# Editing a minibinder against N-alpha-acetyltransferase 60

The target, N-alpha-acetyltransferase 60 from Psathyrellaceae (possibly a single domain): MALAIRPLRAHDLPHLKDLHRILLPVRYPPQFFLQLLIVPERSCLVAIDAGNLVGFVSATLHIPAPADDQLGTVRATPPRIELLTLGVAAPYQNAGLATLLVKAIHESLRKRLDKIRPDCTSLVTCAHVATTNAPAIAFYERLGLYVIPDIIRGFYRTASGPRDAHLVMGVL

The starting 63-residue minibinder: MKITMIDKDEDLLSIFFDDGSSLHLTDAGTIYLLEQNEDGRVIKVYKFDKESKTFKLILEREQ

This is the structural model for those sequences.
Amino acid sequence: MALAIRPLRAHDLPHLKDLHRILLPVRYPPQFFLQLLIVPERSCLVAIDAGNLVGFVSATLHIPAPADDQLGTVRATPPRIELLTLGVAAPYQNAGLATLLVKAIHESLRKRLDKIRPDCTSLVTCAHVATTNAPAIAFYERLGLYVIPDIIRGFYRTASGPRDAHLVMGVL
Amino acid sequence: MKITMIDKDEDLLSIFFDDGSSLHLTDAGTIYLLEQNEDGRVIKVYKFDKESKTFKLILEREQ
Repeated sequence: MALAIRPLRAHDLPHLKDLHRILLPVRYPPQFFLQLLIVPERSCLVAIDAGNLVGFVSATLHIPAPADDQLGTVRATPPRIELLTLGVAAPYQNAGLATLLVKAIHESLRKRLDKIRPDCTSLVTCAHVATTNAPAIAFYERLGLYVIPDIIRGFYRTASGPRDAHLVMGVL
Repeated sequence: MKITMIDKDEDLLSIFFDDGSSLHLTDAGTIYLLEQNEDGRVIKVYKFDKESKTFKLILEREQ
């Protein structure tokens, strides 16, 4: 098995869209996927086995504006990685691939942050998770993220109506 | 340069070329041209500017 994780290519877009539709209840507009290639803050990695796209992780890097330290201003919020989508095809589940994908995109975006803000040492990771998705919540907790108890009502749009979310956050 | 794939859904038409470039037309009429390096990474993004009728570079990445 020659499994590889690499950046999203433009030619992957149709397969990426298809795998999202298979794996995730949320319906993403087609421009969401193009934005993973064209918006500078966005990133997407894919897992490839024998030419087949079998997993994905997408994220955005939020870098707040620098604080004005000449005036003694308040501390800016730390930079953060917001995980947007994460999925692994059914045959590849429960083998640690989701963990590898999250660690790979975190490392990639950490390196990007280091180039942009070499003086910044902190980086927070966050994600949203449906309140009813116990397996995903457990996965994020095993990664070291904490569930914020507040409920974000109607965060997800699905074919069966809105779904509520928790924010999960932490340092990976 | 030859087309290798066309993908269309209700909001987006994408045309892919054998040199790794691709063209994307949204339902709002926005046109993007993407160029990638030999490793497949998108390194340049152009947006068609309707006023000047030219493609303008909006994103460039290191190879």

The binder's strands face a mostly helical site. There the target offers nonpolar side chains, including A10, P14, P30, L34, L37, I38 and P40, alongside H11 and the positively charged K17, R21, R112 and K115.

All structures and outcomes here are computed predictions, not laboratory measurements. Each mutant is made from, and compared with, the parent sequence, meaning the best design so far.

## L12->M and R61->I

Binder L12, on strand 2, rests against target L34, while R61, on strand 6, hydrogen-bonds to the backbone of target L37. What happens with methionine and isoleucine in their places?

Prediction: The mutant is predicted to bind worse and is dropped. It cannot be placed reliably on the target, so contacts cannot show which edit is responsible.

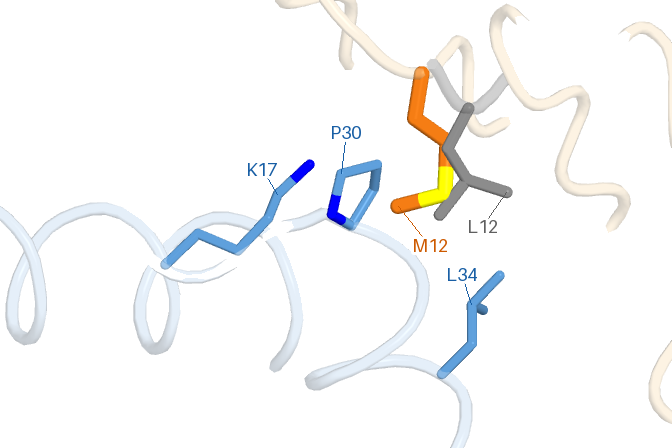
L12->M near target K17, P30 and L34, with the old side chain gray, the new one orange and target residues blue. Here and below, any dashes link polar atoms that lie close in one sampled model; the text follows the consensus of the predictions, so the two can differ.

## T26->V

Binder T26, on strand 3, touches target Q31. How does valine compare?

Prediction: The modelled interface improves, and T26->V joins the parent sequence. Valine still touches Q31, while binder E10 gains a salt bridge to target R27 and replaces binder D11 against target P30. Exchanging a hydroxyl for a methyl may subtly reseat the sheet.

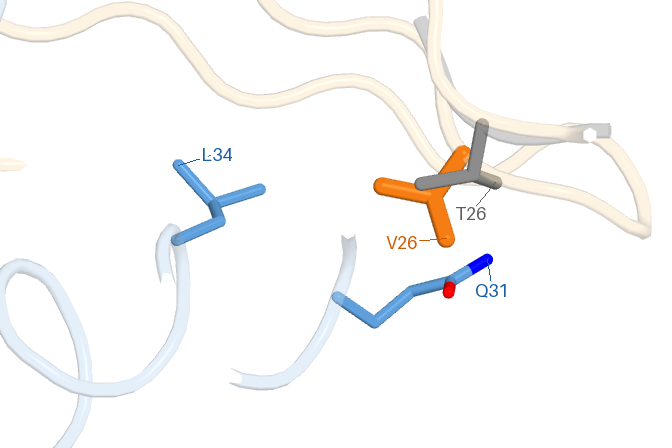
T26->V beside target Q31 and L34.

## R41->E

Binder R41, in a loop, has no lasting target contact in the parent sequence. Does reversing its charge matter?

Prediction: The edit is computed to be about neutral and is not kept. Glutamate only grazes target P7, suggesting that charge matters little here.

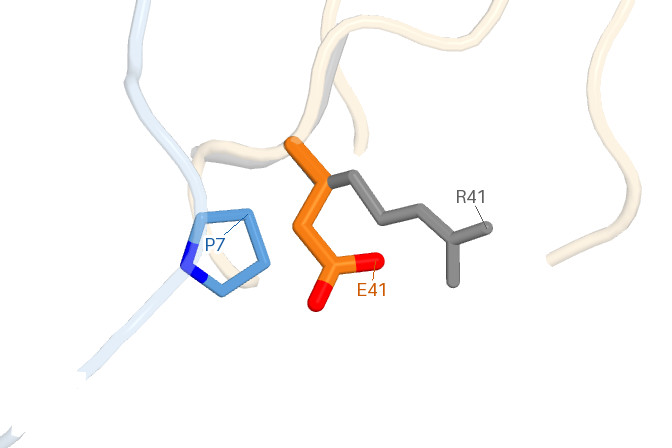
R41->E near target P7.

## D7->L

Binder D7, on strand 1, touches target P14 and forms a salt bridge with target K17. What does leucine do here?

Prediction: The calculation disfavors it, so D7 stays. Leucine finds no steady partner and the binder shifts: its D9 and L12 meet target P14, and its H24 meets target A10. Binder D9 and E10 also lose their salt bridges. The charge on D7 probably helps position this edge.

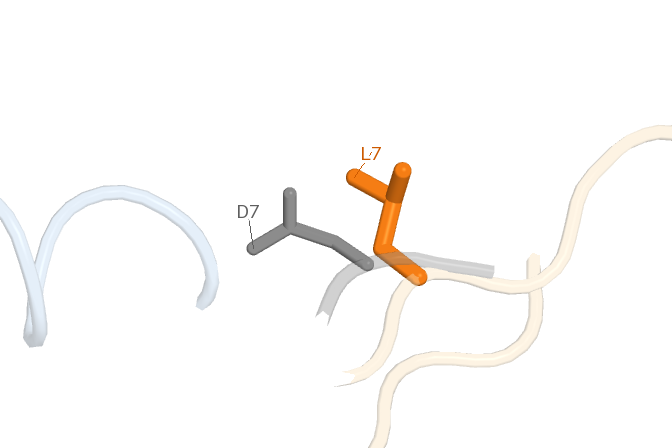
D7->L, with the old binder laid onto the new pose and no target residue close enough to draw.

## Q36->P and F48->W

Binder Q36, on strand 4, hydrogen-bonds to the backbone of target A10, while F48, on strand 5, has no persistent target contact. How do proline and tryptophan fare?

Prediction: The mutant is predicted to bind far better, and both edits carry forward. Neither new residue steadily touches the target. However, binder F16 gains contact with target P14, binder F17 makes a backbone hydrogen bond to target H11, and binder R41 reaches target P7, while binder V26 leaves target Q31. The benefit seems indirect, perhaps through a reshaped sheet, and cannot be assigned to either edit.

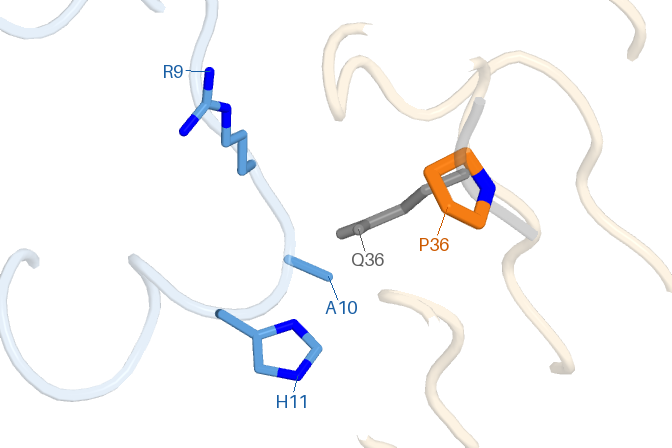
Q36->P near target R9, A10 and H11.

## D9->W

Binder D9, on strand 1, forms salt bridges with target K17 and R21 and touches P30. What follows from placing tryptophan here?

Prediction: The modelled interface deteriorates sharply, and D9 is retained. Tryptophan lies against target K17, P29, P30 and F33, but the salt bridges vanish and binder L12 loses target L34. Added bulk apparently cannot replace charge pairing.

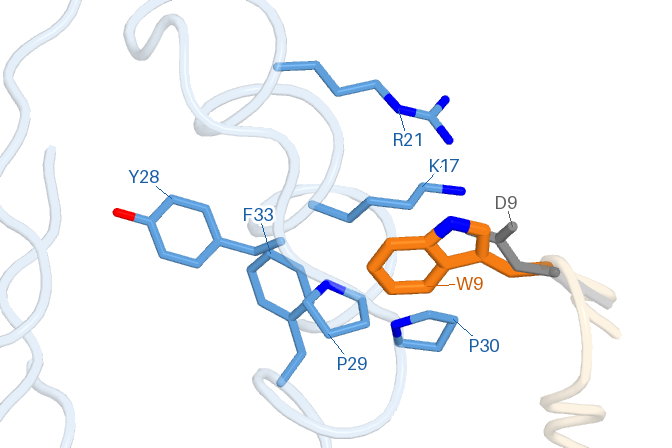
D9->W among target K17, R21, P29, P30 and F33.

## Y32->V

Binder Y32, on strand 4, leans on target I38. How does valine do in its place?

Prediction: The edit is computed to be unfavorable and is discarded. Valine loses I38 and only brushes target L34, probably because it is too short to span the gap.

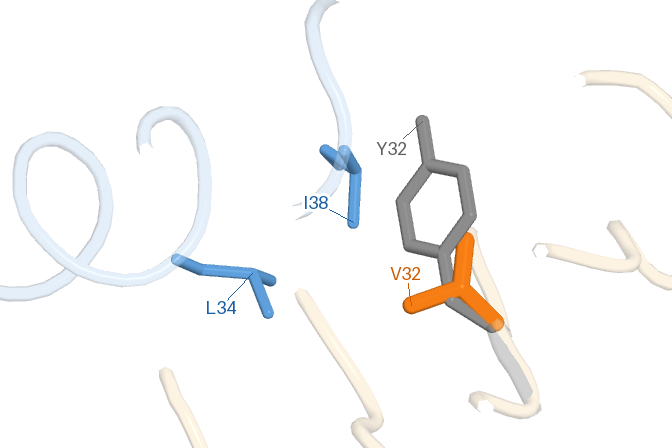
Y32->V facing target L34 and I38.

## V45->F

Binder V45, on strand 5, also meets target I38. What is the effect of phenylalanine?

Prediction: The mutant is predicted to bind much worse, so V45 stays. No dependable bound arrangement emerges. The ring may crowd the residues around I38, though there are no contacts to confirm this.

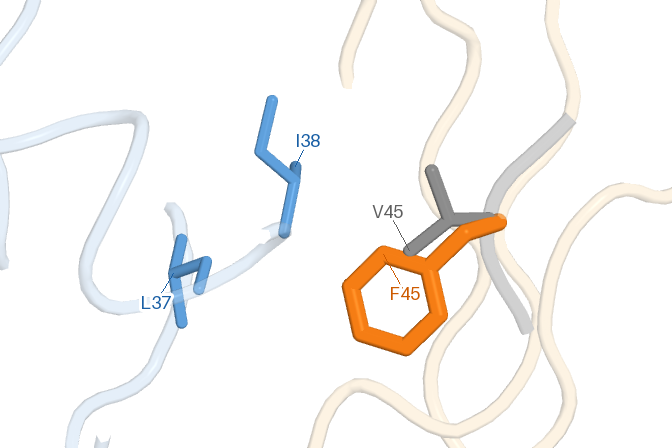
V45->F near target L37 and I38.

## F16->Y and S22->L

Binder F16, on strand 2, covers target A10, H11 and P14, while S22, on strand 3, just reaches A10. What if they become tyrosine and leucine?

Prediction: The calculation strongly disfavors the pair, and neither is kept. The binder's placement becomes uncertain. Either the added hydroxyl or the larger leucine could obstruct a close fit near A10.

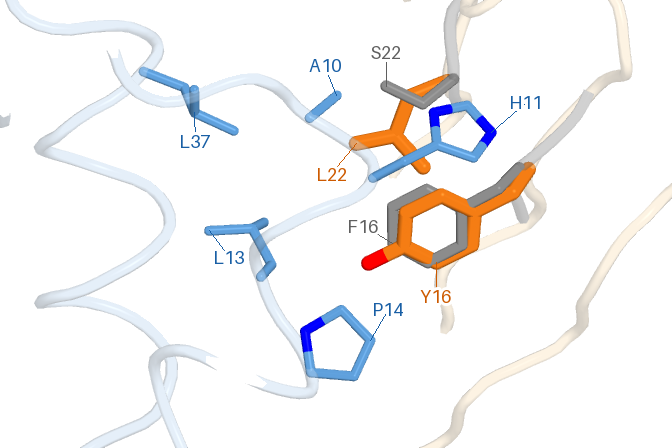
F16->Y and S22->L with target A10, H11, L13, P14 and L37.

## L12->Y and R61->F

Binder L12 contacts target P30 and L34. Binder R61 hydrogen-bonds to the backbone of target L37 but lies near the like-charged target R112. How do aromatic replacements perform?

Prediction: The modelled interface deteriorates greatly, and the parent sequence stands. Tyrosine keeps P30, loses L34 and hydrogen-bonds to target K17, while phenylalanine meets target I38 and P40. Binder V26 and D27 gain contacts, but binder D9 loses its salt bridges. That loss may outweigh the gains, although the edits' effects cannot be separated.

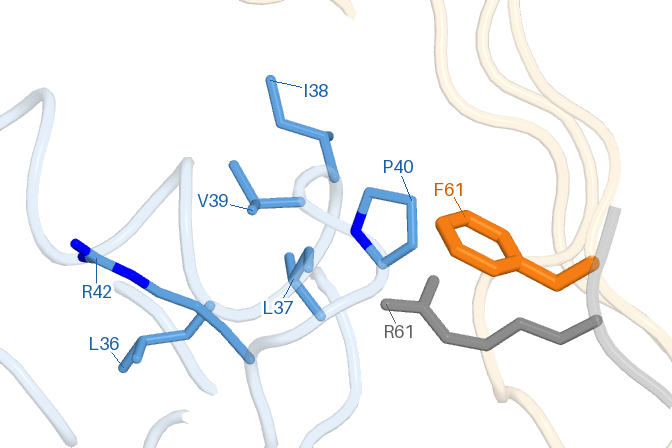
R61->F near target L37, I38, V39 and P40.

## L34->P

The binder's own L34, on strand 4, sits against target L37 and I38. What does proline do at this position?

Prediction: The edit is computed to be highly unfavorable and is dropped. The model finds no trustworthy placement. Proline lacks leucine's reach and a backbone NH, so it probably weakens both the packing and the strand.

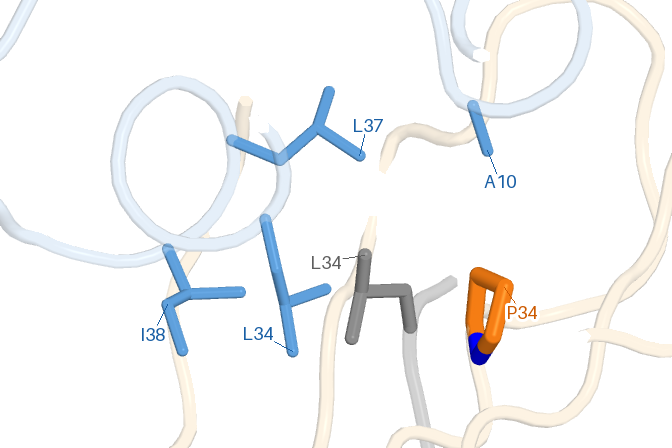
Binder L34->P with target A10, L34, L37 and I38.

## F16->N and S22->P

Binder F16 lies over target A10, H11 and P14, and binder S22 skims A10. How do asparagine and proline compare?

Prediction: This mutant is predicted to bind far worse and is set aside. Its position on the target is unresolved. Losing the ring, disturbing strand 3 with proline, or both could be responsible.

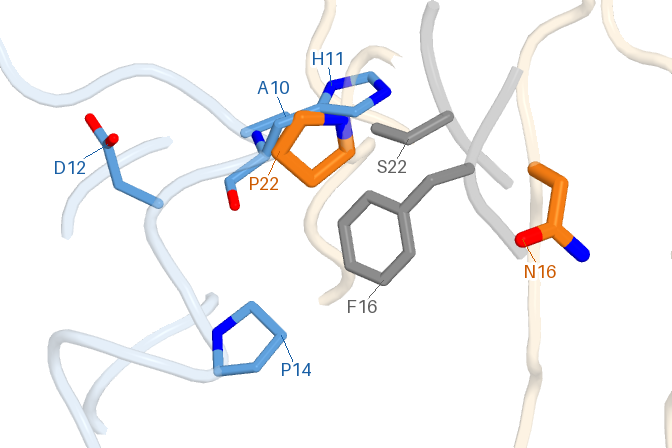
F16->N and S22->P, laid onto the earlier design's pose, near target A10, H11, D12 and P14.

## M5->L

Binder M5, on strand 1, rests on target P14. What happens with leucine?

Prediction: The calculation favors the edit, and it enters the parent sequence. Leucine touches P14 only lightly, so contacts do not explain the gain. A less flexible side chain may help.

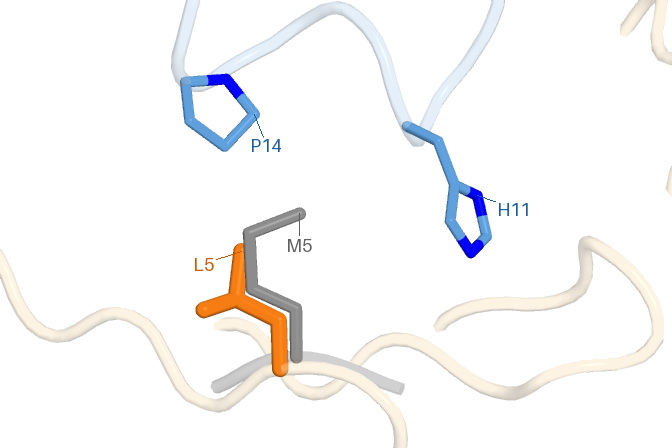
M5->L beside target H11 and P14.

## E10->D and L59->V

Binder E10, in a loop, touches target P30, while L59, on strand 6, spans target I38 and P40. What does shortening both do?

Prediction: The modelled interface deteriorates markedly, and neither edit is kept. Aspartate still meets P30, whereas valine holds P40 but loses I38. That lost packing is a plausible cause, though L59->V is not tested alone.

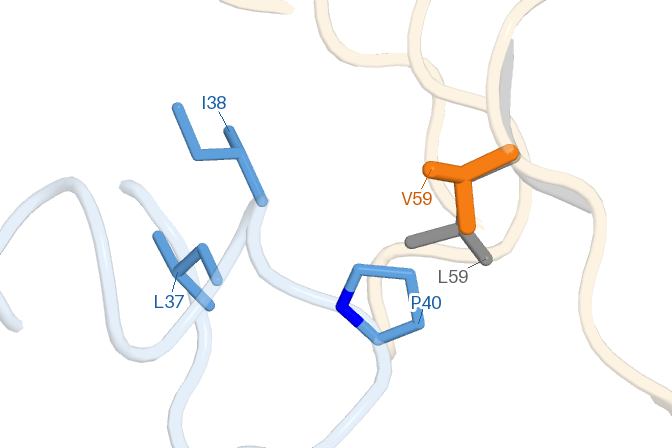
L59->V near target L37, I38 and P40.

## E10->L and F16->I

Binder E10 contacts target P30, and binder F16 contacts target A10, H11 and P14. How do leucine and isoleucine fare?

Prediction: The pair is computed to be very unfavorable and is discarded. Leucine keeps P30, but isoleucine misses P14. Binder F17 loses its backbone hydrogen bond to H11, even as binder T4 bonds to H11 and L5 settles against P14. Losing the ring may be the cause, but E10->L could contribute.

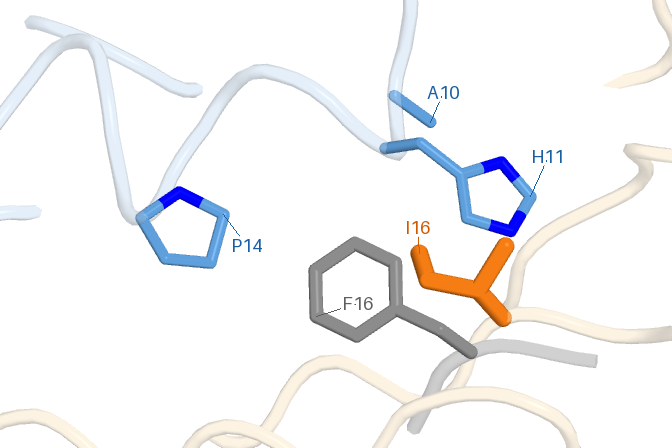
F16->I facing target A10, H11 and P14.

## D7->Q

Binder D7 pairs with target K17 through a salt bridge. What is the result with glutamine?

Prediction: The mutant is predicted to bind worse, so D7 remains. Glutamine touches target P14 but makes no salt bridge, and binder L12 loses target L34. Together with D7->L, this suggests that the negative charge matters.

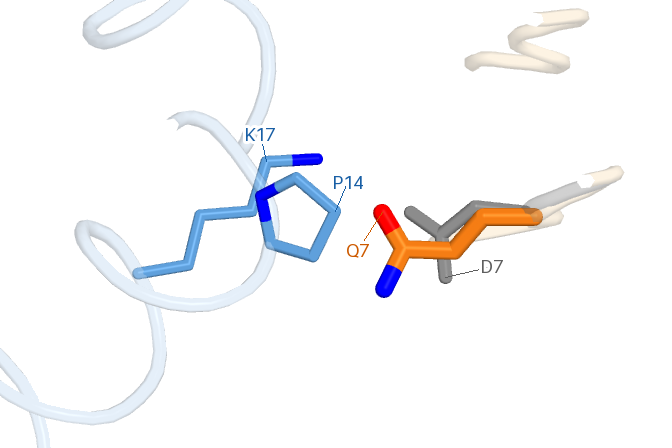
D7->Q beside target P14 and K17.

## F16->M

The ring of binder F16 spans target A10, H11 and P14. How does methionine, as a single edit, compare?

Prediction: It is heavily disfavored by the calculation and is not kept. Methionine retains A10 and H11 but loses P14. A flat, nonpolar ring seems to suit this surface, consistent with the other F16 mutants.

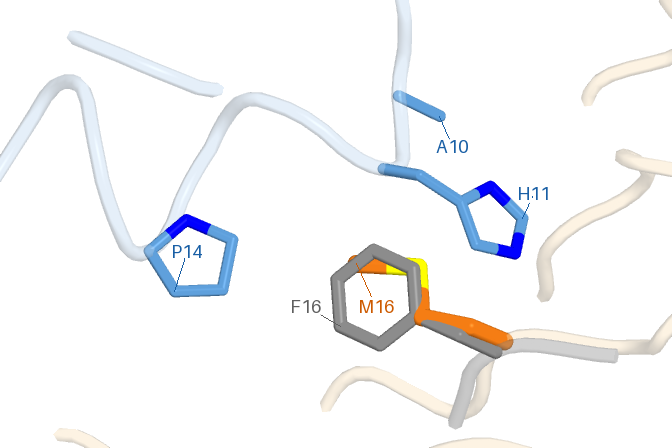
F16->M with target A10, H11 and P14.

## What this target wants from a binder

The best design overall carries M5->L, T26->V, Q36->P and F48->W. Its interface is confidently modelled, and it is predicted to bind far better than the start.

Its sequence: MKITLIDKDEDLLSIFFDDGSSLHLVDAGTIYLLEPNEDGRVIKVYKWDKESKTFKLILEREQ

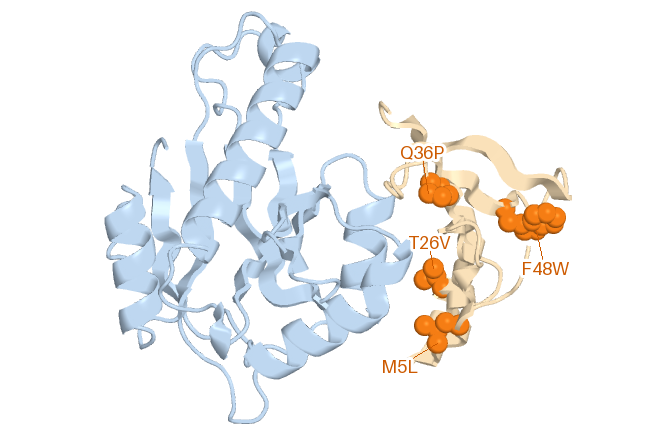
The final complex, with the target pale blue, the binder pale orange and side chains that differ from the start as orange spheres.

The predictions favor acidic residues at binder positions 7 and 9, facing the patch formed by target K17 and R21, and phenylalanine at 16, across target A10, H11 and P14. Around target L37, I38 and P40, they favor closely sized hydrophobic side chains: binder Y32, L34, V45 and probably L59. Binder L12 and R61 also appear worth keeping, although they are only changed together.

The favored edits lie outside these main contacts: leucine at 5, valine at 26, and proline at 36 together with tryptophan at 48. The predictions argue against trading salt bridges for bulk, replacing F16, shortening the side chains that reach target I38, placing a large ring at 45, or putting proline at 34.